Shaping a nanobody against a high-potential iron-sulfur protein

The target was a high-potential iron-sulfur protein from Pseudomonadota, one of a family of small electron carriers. The site was a patch of loops beside a short helical stretch, and the binder was a 118-residue nanobody. All structures and all shifts in binding came from computation, and none was checked by experiment.

Target sequence: MVSRRNFVKLAAVSASVPLLGQVSLSASAAEKVPADDPAALSLKYVEVASDATRTDKGGVAGADQICGNCRFYADSDTPDWGGCVLFQNRLVAKGGWCVGWVPAT

Starting nanobody: QVQLQESGGGLVQPGGSLRLSCAASGSILSDYPTGWYRQVPGKERELVATIFGERNMAFADSARGRFTISRGNAKNTVYLQMNNLKPEDTAVYYCWSLDLTPFFGETWGQGTQVTVSS

In silico complex, binder last:
């Protein structure tokens, strides 16, 4: 297995100089996408998919579309949150949605 | 409707470099997620790199550290710079853009062949 991938999965996290008592697991976890993130606003990202108006797309009814079944979503070590390619692999809610949604296959 | 045209593919030796270009017509790529997929015959298309806005870039593990993605000055062109190419990078490379309208989700170019021959 290529260990560089595991390093790269941690790349969204700075390992810069925290004190010992602050040993940051941030080296092992990605940041959640903030609600005011410019990319999130542009894609109208919501953490709860039912808060959005979702139209049918790719053979999937709008009401069934969530980040968790989006092509760009990858499960993470954080329950109910996963990395999204469109947000530089930062975490999105598994039950969320954005206008960038496309079916997994 | 946007139309995408790739260029810059070709034959290159292992360790070499290529720069793929994707030109859009009809709309502004900077407003849409844009990127590159590749397809090896007999396999599904796989994501290589994406860019959204000026700074949201993501790469497949196979591309990370070797490839970069950027926009052109006119904002209607996206580049994939591929360095340290390996035989397993041989594929047809497709430009891709996600049109955010409800009627037209994904747009694909026709593809450009990249061949890395030992």
């Amino acid at each position: 297995m290529v260990s560089r991938r595991n390093f790269v999965k941690l790349a969204a996290v700075s390992a810069s100089v925290p004190l010992l008592g602050q040993v940051s697991l941030s080296a092992s976890a990605a940041e959640k996408v903030p609600a005011d993130d410019p990319a999130a606003l542009s894609l109208k990202y919501v953490e709860v998919a039912s808060d959005a108006t979702r139209t049918d797309k790719g053979g999937v009814a709008g009401a069934d579309q969530i980040c968790g079944n989006c092509r760009f979503y990858a499960d993470s070590d954080t329950p109910d949150w996963g990395g999204c390619v469109l947000f530089q692999n930062r975490l999105v809610a598994k039950g969320g949605w954005c206008v960038g949604w496309v079916p997994a296959t | 409707q946007v139309q995408l045209q790739e260029s810059g593919g070709g034959l290159v030796q292992p360790g070499g470099s290529l720069r793929l270009s994707c030109a859009a017509s009809g709309s502004i790529l900077s407003d849409y997620p844009t990127g590159w997929y590749r397809q090896v015959p007999g396999k599904e298309r796989e994501l290589v790199a994406t860019i959204f806005g000026e700074r949201n870039m993501a790469f497949a593990d196979s591309a990370r550290g070797r490839f970069t993605i950027s926009r052109g000055n006119a904002k209607n062109t996206v580049y994939l710079q591929m360095n340290n190419l390996k035989p397993e990078d041989t594929a047809v490379y497709y430009c891709w853009s996600l049109d955010l309208t409800p009627f037209f989700g994904e747009t694909w170019g026709q593809g450009t062949q990249v061949t890395v021959s030992s």

Residues were numbered sequentially along each chain, without an antibody scheme. At the outset, the binder's F52 in CDR2 lay against the target's helical A39, S42 and L43. Its P33, L47, T50 and A58 covered the target's V85 and L86, while W96, L98 and L100 in CDR3 reached the target's F72, G100, L43 and V99. Binder Y37 and E106 both engaged target R71. Each mutant was compared with its parent, the best design up to that point.

The first mutant changed the binder's F to M at position 52, L to D at 98 and L to T at 100, and it was inferior by the score. The original side chains had covered the target's helix, V99 and G100, but the mutant could not be placed reliably. Losing so much hydrophobic surface was a plausible cause, though no single substitution could be blamed.

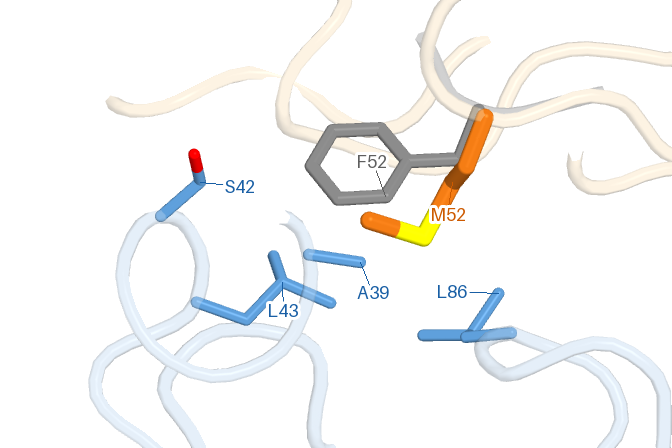
F to M at 52, with the mutant laid onto the parent's pose near target A39, S42, L43 and L86; old side chains are gray, new ones orange and target residues blue. The close-ups each come from a single predicted structure, whose polar contacts are dashed; the discussion ignores those that don't recur across predictions.

With N to H at position 56 in CDR2, computed binding went down. The asparagine had hydrogen-bonded to target R90. The histidine instead touched target A39 and Q88, bonding to the latter, and the pose shifted. The new contacts apparently did not repay the rearrangement.

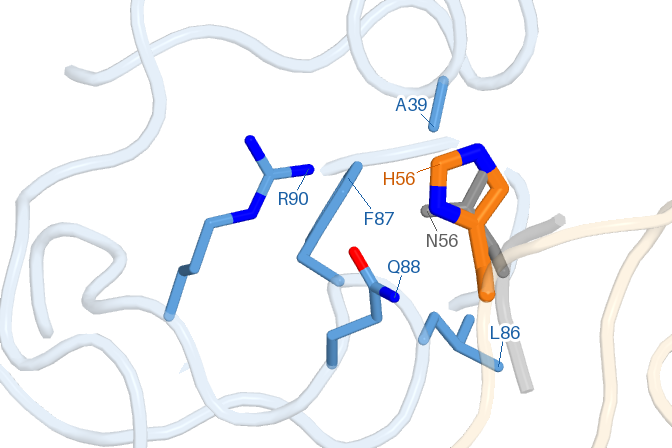
N to H at 56, with target A39, L86, F87, Q88 and R90.

E to D at position 106 in CDR3 gave a poorer predicted binder. The salt bridge to target R71 survived, but the binder moved, and despite some new contacts its Y37 lost the hydrogen bond to that arginine. The shorter acid probably kept its partner only at the expense of the surrounding fit.

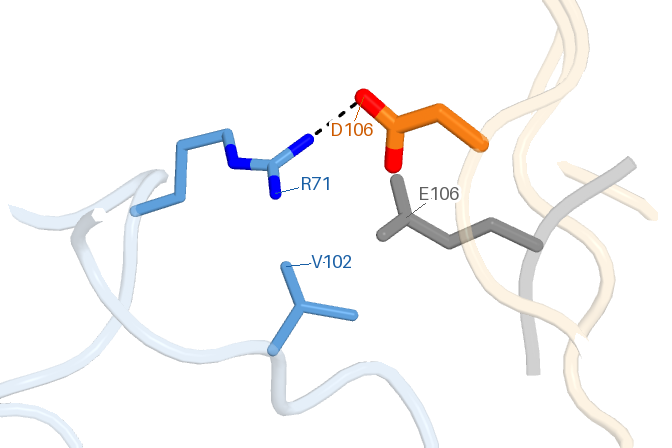
E to D at 106, with target R71 and V102.

A mutant combining T to I at position 50, L to V at 100 and F to Y at 104 was superior by the score and became the parent. In CDR2, the threonine had rested on target V85, whereas the isoleucine met target L86. In CDR3, the valine kept the leucine's contacts with target L43 and V99, and neither ring at 104 touched the target steadily. Better hydrophobic packing at 50 was an attractive explanation, but the substitutions were not separated.

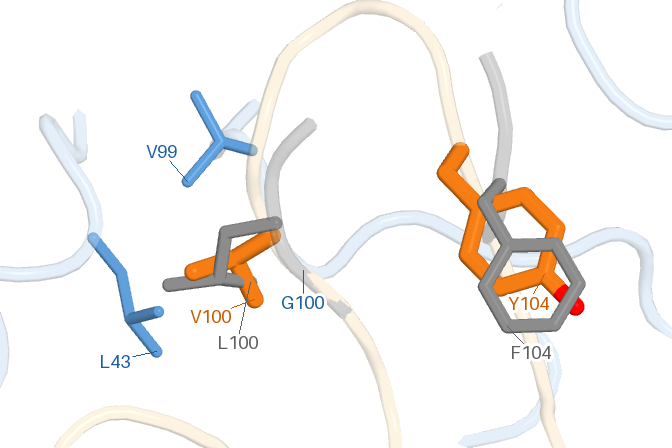
L to V at 100 and F to Y at 104, with target L43, V99 and G100.

Computed binding fell with V to T at position 100. The threonine still reached target V99 but lost L43. Since the two side chains are nearly the same shape, the likely cost was putting a hydroxyl in place of a methyl beside nonpolar neighbors.

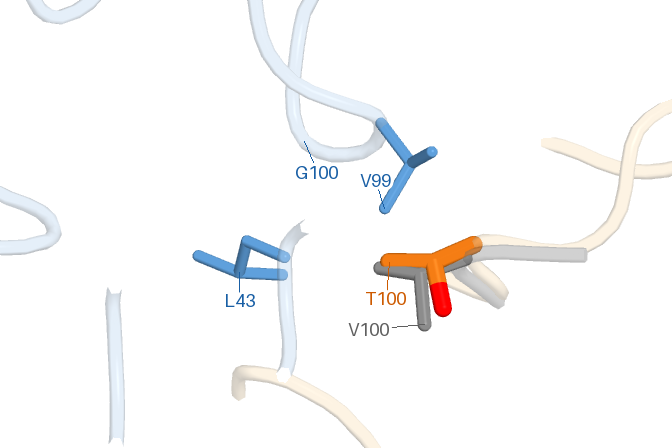
V to T at 100, with target L43, V99 and G100.

L to H at position 98 in CDR3 was inferior by the score. The histidine retained the leucine's contacts with target G100 and V102 and added hydrogen bonds to target K57 and the backbone of V99 and W101. However, the pose shifted, parting binder F52 from target S42 and binder V100 from target L43. The added bonds seemed not to cover the lost packing and the cost of burying a polar ring.

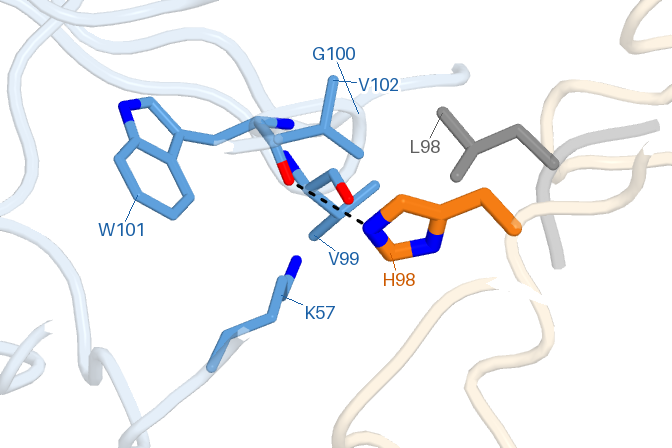
L to H at 98, with target K57, V99, G100, W101 and V102.

N to Q at position 56 made a poorer predicted binder. In this parent the asparagine lay against target Q88, and the longer glutamine went to target A39 instead. Binder P33 lost target L86 and binder V100 lost target L43, so even with gains elsewhere, the extra methylene may have unsettled the fit.

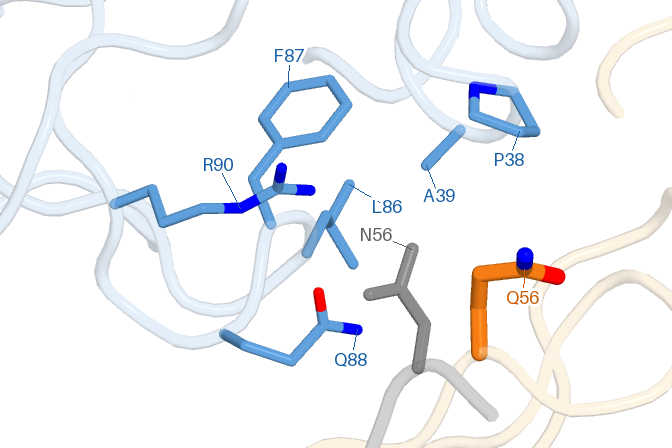
N to Q at 56, with target P38, A39, L86, F87, Q88 and R90.

With A to V at position 58 in CDR2, computed binding went up, and this mutant became the parent. The alanine had touched only target V85, while the valine spanned V85 and L86, presumably filling space against that hydrophobic pair. The binder also resettled, bringing Y32 in CDR1 onto target V99 and P33 onto target L43 and G100, although binder V100 left L43.

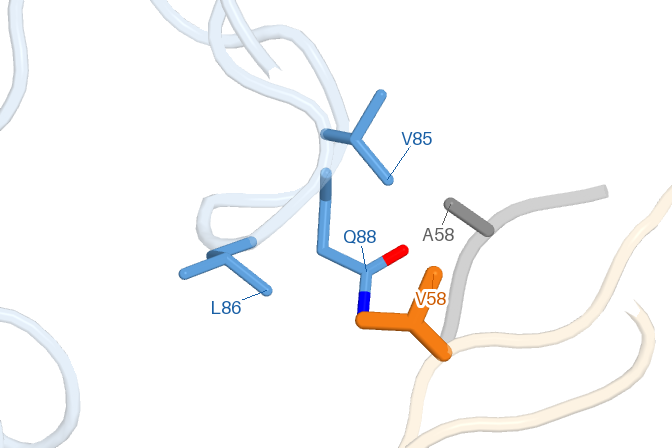
A to V at 58, with target V85, L86 and Q88.

N to L at position 56 was far inferior by the score. Both side chains touched target A39, so the local contact explained little. The pose shifted, however, and the binder's Y32 and P33 came away from target V99 and G100, respectively.

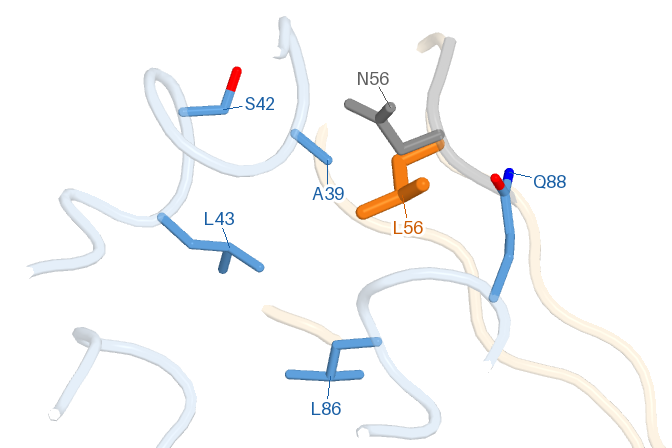
N to L at 56, with target A39, S42, L43, L86 and Q88.

Next came I to V at position 50, N to T at 56 and Y to L at 104, and computed binding dropped sharply. In the parent, these residues lay against target F72 and L86, A39, and T55, respectively. Their replacements only grazed target V85, Q88 and K57. The shifted pose also lost CDR1 contacts and put binder R55 near target R90, a potentially repulsive pairing. The blame could not be divided among the substitutions.

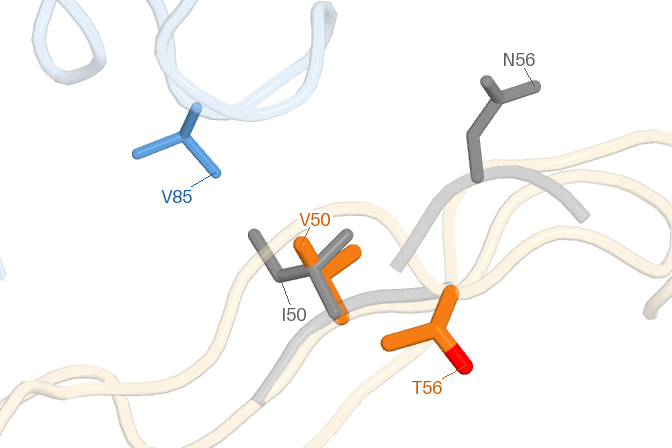
I to V at 50 and N to T at 56, with the parent laid onto the new pose near target V85.

F to L at position 52 produced a much poorer predicted binder. The phenylalanine had bridged target A39, L43 and L86, but the leucine reached only L86. Hydrophobicity alone seemed insufficient without a broad ring to join the helix to the loop.

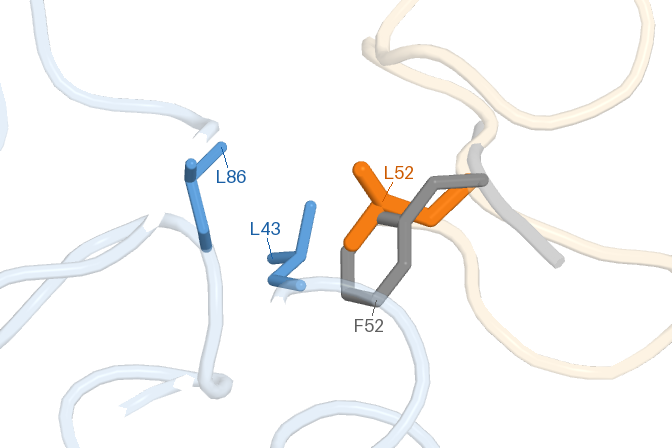
F to L at 52, with the parent laid onto the new pose near target L43 and L86.

G to E at position 105 in CDR3 was superior by the score and was carried forward as the parent. The glycine had brushed target K57, and the glutamate made only glancing contact with target D56, K57 and G58. Binder F52 regained target S42, while P33 lost target G100. Attraction to the lysine or a stiffer loop might have helped, but no salt bridge appeared, and the contacts left the gain largely unexplained.

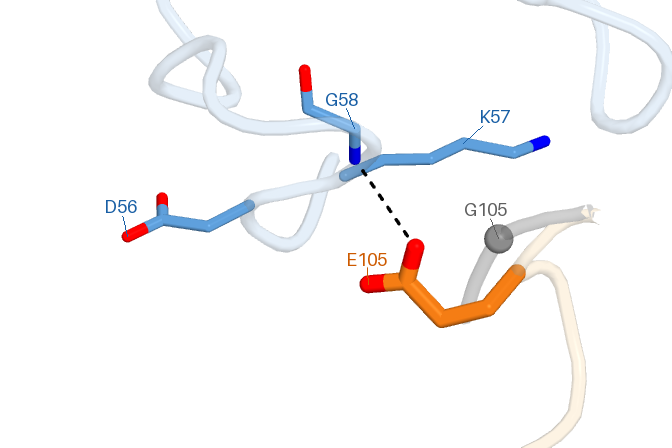
G to E at 105, with target D56, K57 and G58.

Computed binding went far down with S to D at position 30, I to T at 50 and V to A at 58. Position 30 in CDR1 had no lasting target contact either way. The isoleucine had met target F72 and L86, and the valine V85 and L86, but their smaller replacements touched only V85. As the pose shifted, binder F52 also left target L86, suggesting that the packing around that leucine had loosened.

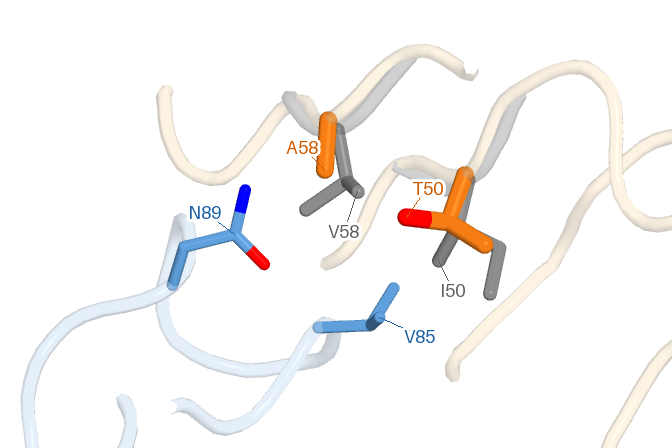
V to A at 58 and I to T at 50, with the parent laid onto the new pose near target V85 and N89.

On its own, V to A at position 58 also gave a much poorer predicted binder. The alanine scarcely reached target V85 and missed L86, and binder F52 again lost target L86. This reversal was thus enough for a large loss, supporting the idea that valine braced the neighboring contacts.

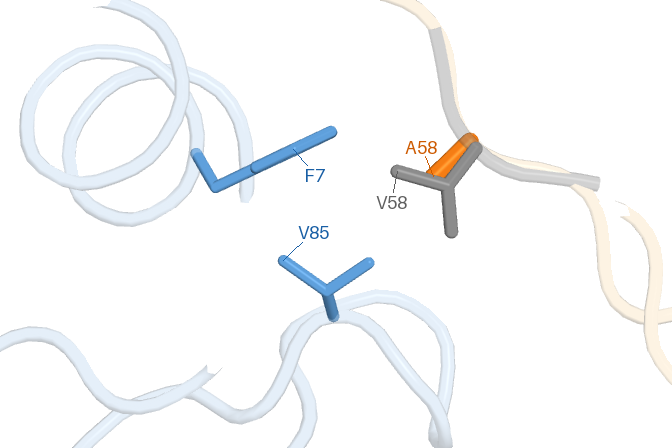
V to A at 58, with the parent laid onto the new pose near target F7 and V85.

F to M at position 52, this time alone, was inferior by the score. The methionine kept target L86 but gave up the ring's contacts with A39, S42 and L43. Like leucine, it appeared unable to cover both helix and loop.

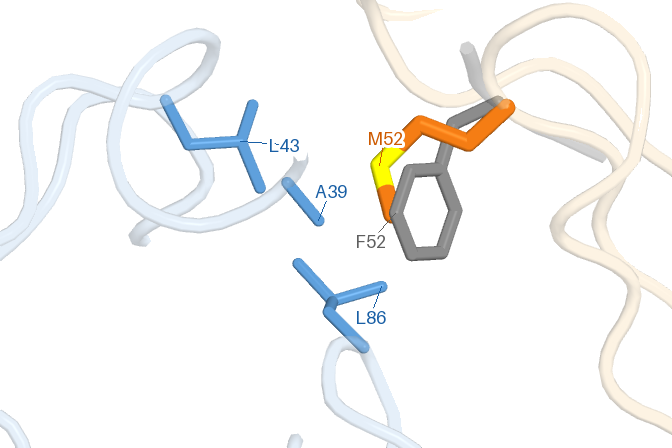
F to M at 52, with the parent laid onto the new pose near target A39, L43 and L86.

P to N at position 33 in CDR1 lowered computed binding greatly. The proline had sat against target L43, whereas the asparagine only skimmed target G100. The pose shifted, and binder Y32, Y37 and I50 lost target V99, R71 and L86, respectively. Proline probably supplied both a nonpolar surface and a firm loop shape.

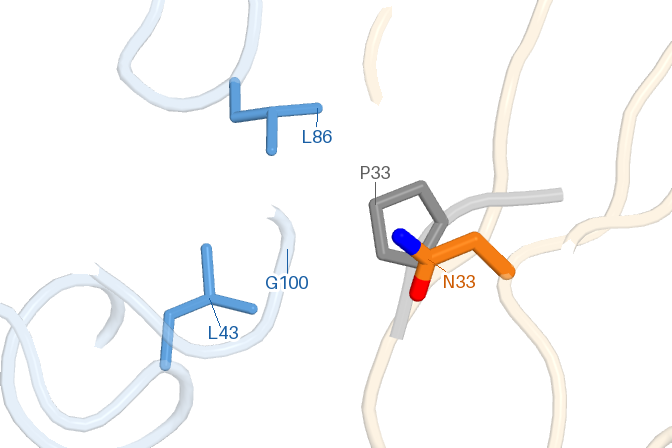
P to N at 33, with target L43, L86 and G100.

A mutant with N to V at position 56, M to L at 57 and V to M at 58 was far inferior by the score. Position 56 traded target A39 for a faint touch on Q88. Position 57 exchanged a backbone hydrogen bond to target Q88 for packing on L86, and position 58 kept only target V85. Binder F52 lost target L86 as well, so the CDR2 fit seemed broadly disturbed, with no one substitution singled out.

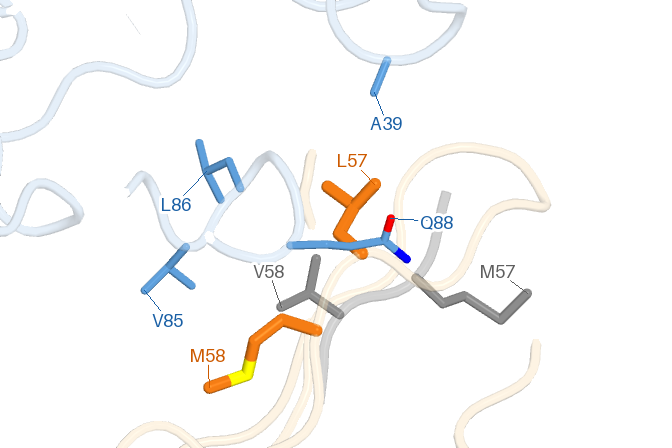
V to M at 58 and M to L at 57, with target A39, V85, L86 and Q88.

The best design overall carried T to I at position 50, A to V at 58, L to V at 100, F to Y at 104 and G to E at 105. It was a far better predicted binder than the starting nanobody, and its interface was modelled with confidence.

Final nanobody: QVQLQESGGGLVQPGGSLRLSCAASGSILSDYPTGWYRQVPGKERELVAIIFGERNMVFADSARGRFTISRGNAKNTVYLQMNNLKPEDTAVYYCWSLDVTPFYEETWGQGTQVTVSS

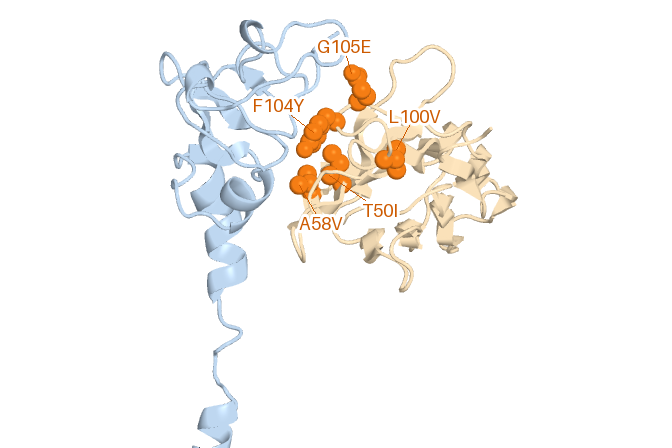
The final complex, with the target pale blue, the binder pale orange and the side chains that differ from the start as orange spheres.

The predictions favored close hydrophobic cover of target L43, F72, V85 and L86. That meant an aromatic ring at binder position 52, valine at 58 and proline at 33, with isoleucine at 50 supported only by combined substitutions. In CDR3, they favored leucine at 98 against target G100 and V102 and a nonpolar residue at 100, while the unvaried W96 rested on target F72. Target R71 was best served by the reach of glutamate at binder position 106, alongside Y37. Asparagine at binder position 56 outperformed every mutant that replaced it, and glutamate at 105 was favored for uncertain reasons. The changes to avoid, by these predictions, were removing the ring at 52, shrinking 58, shortening 106 and putting polar side chains at 33, 98 or 100, even when they offered new hydrogen bonds.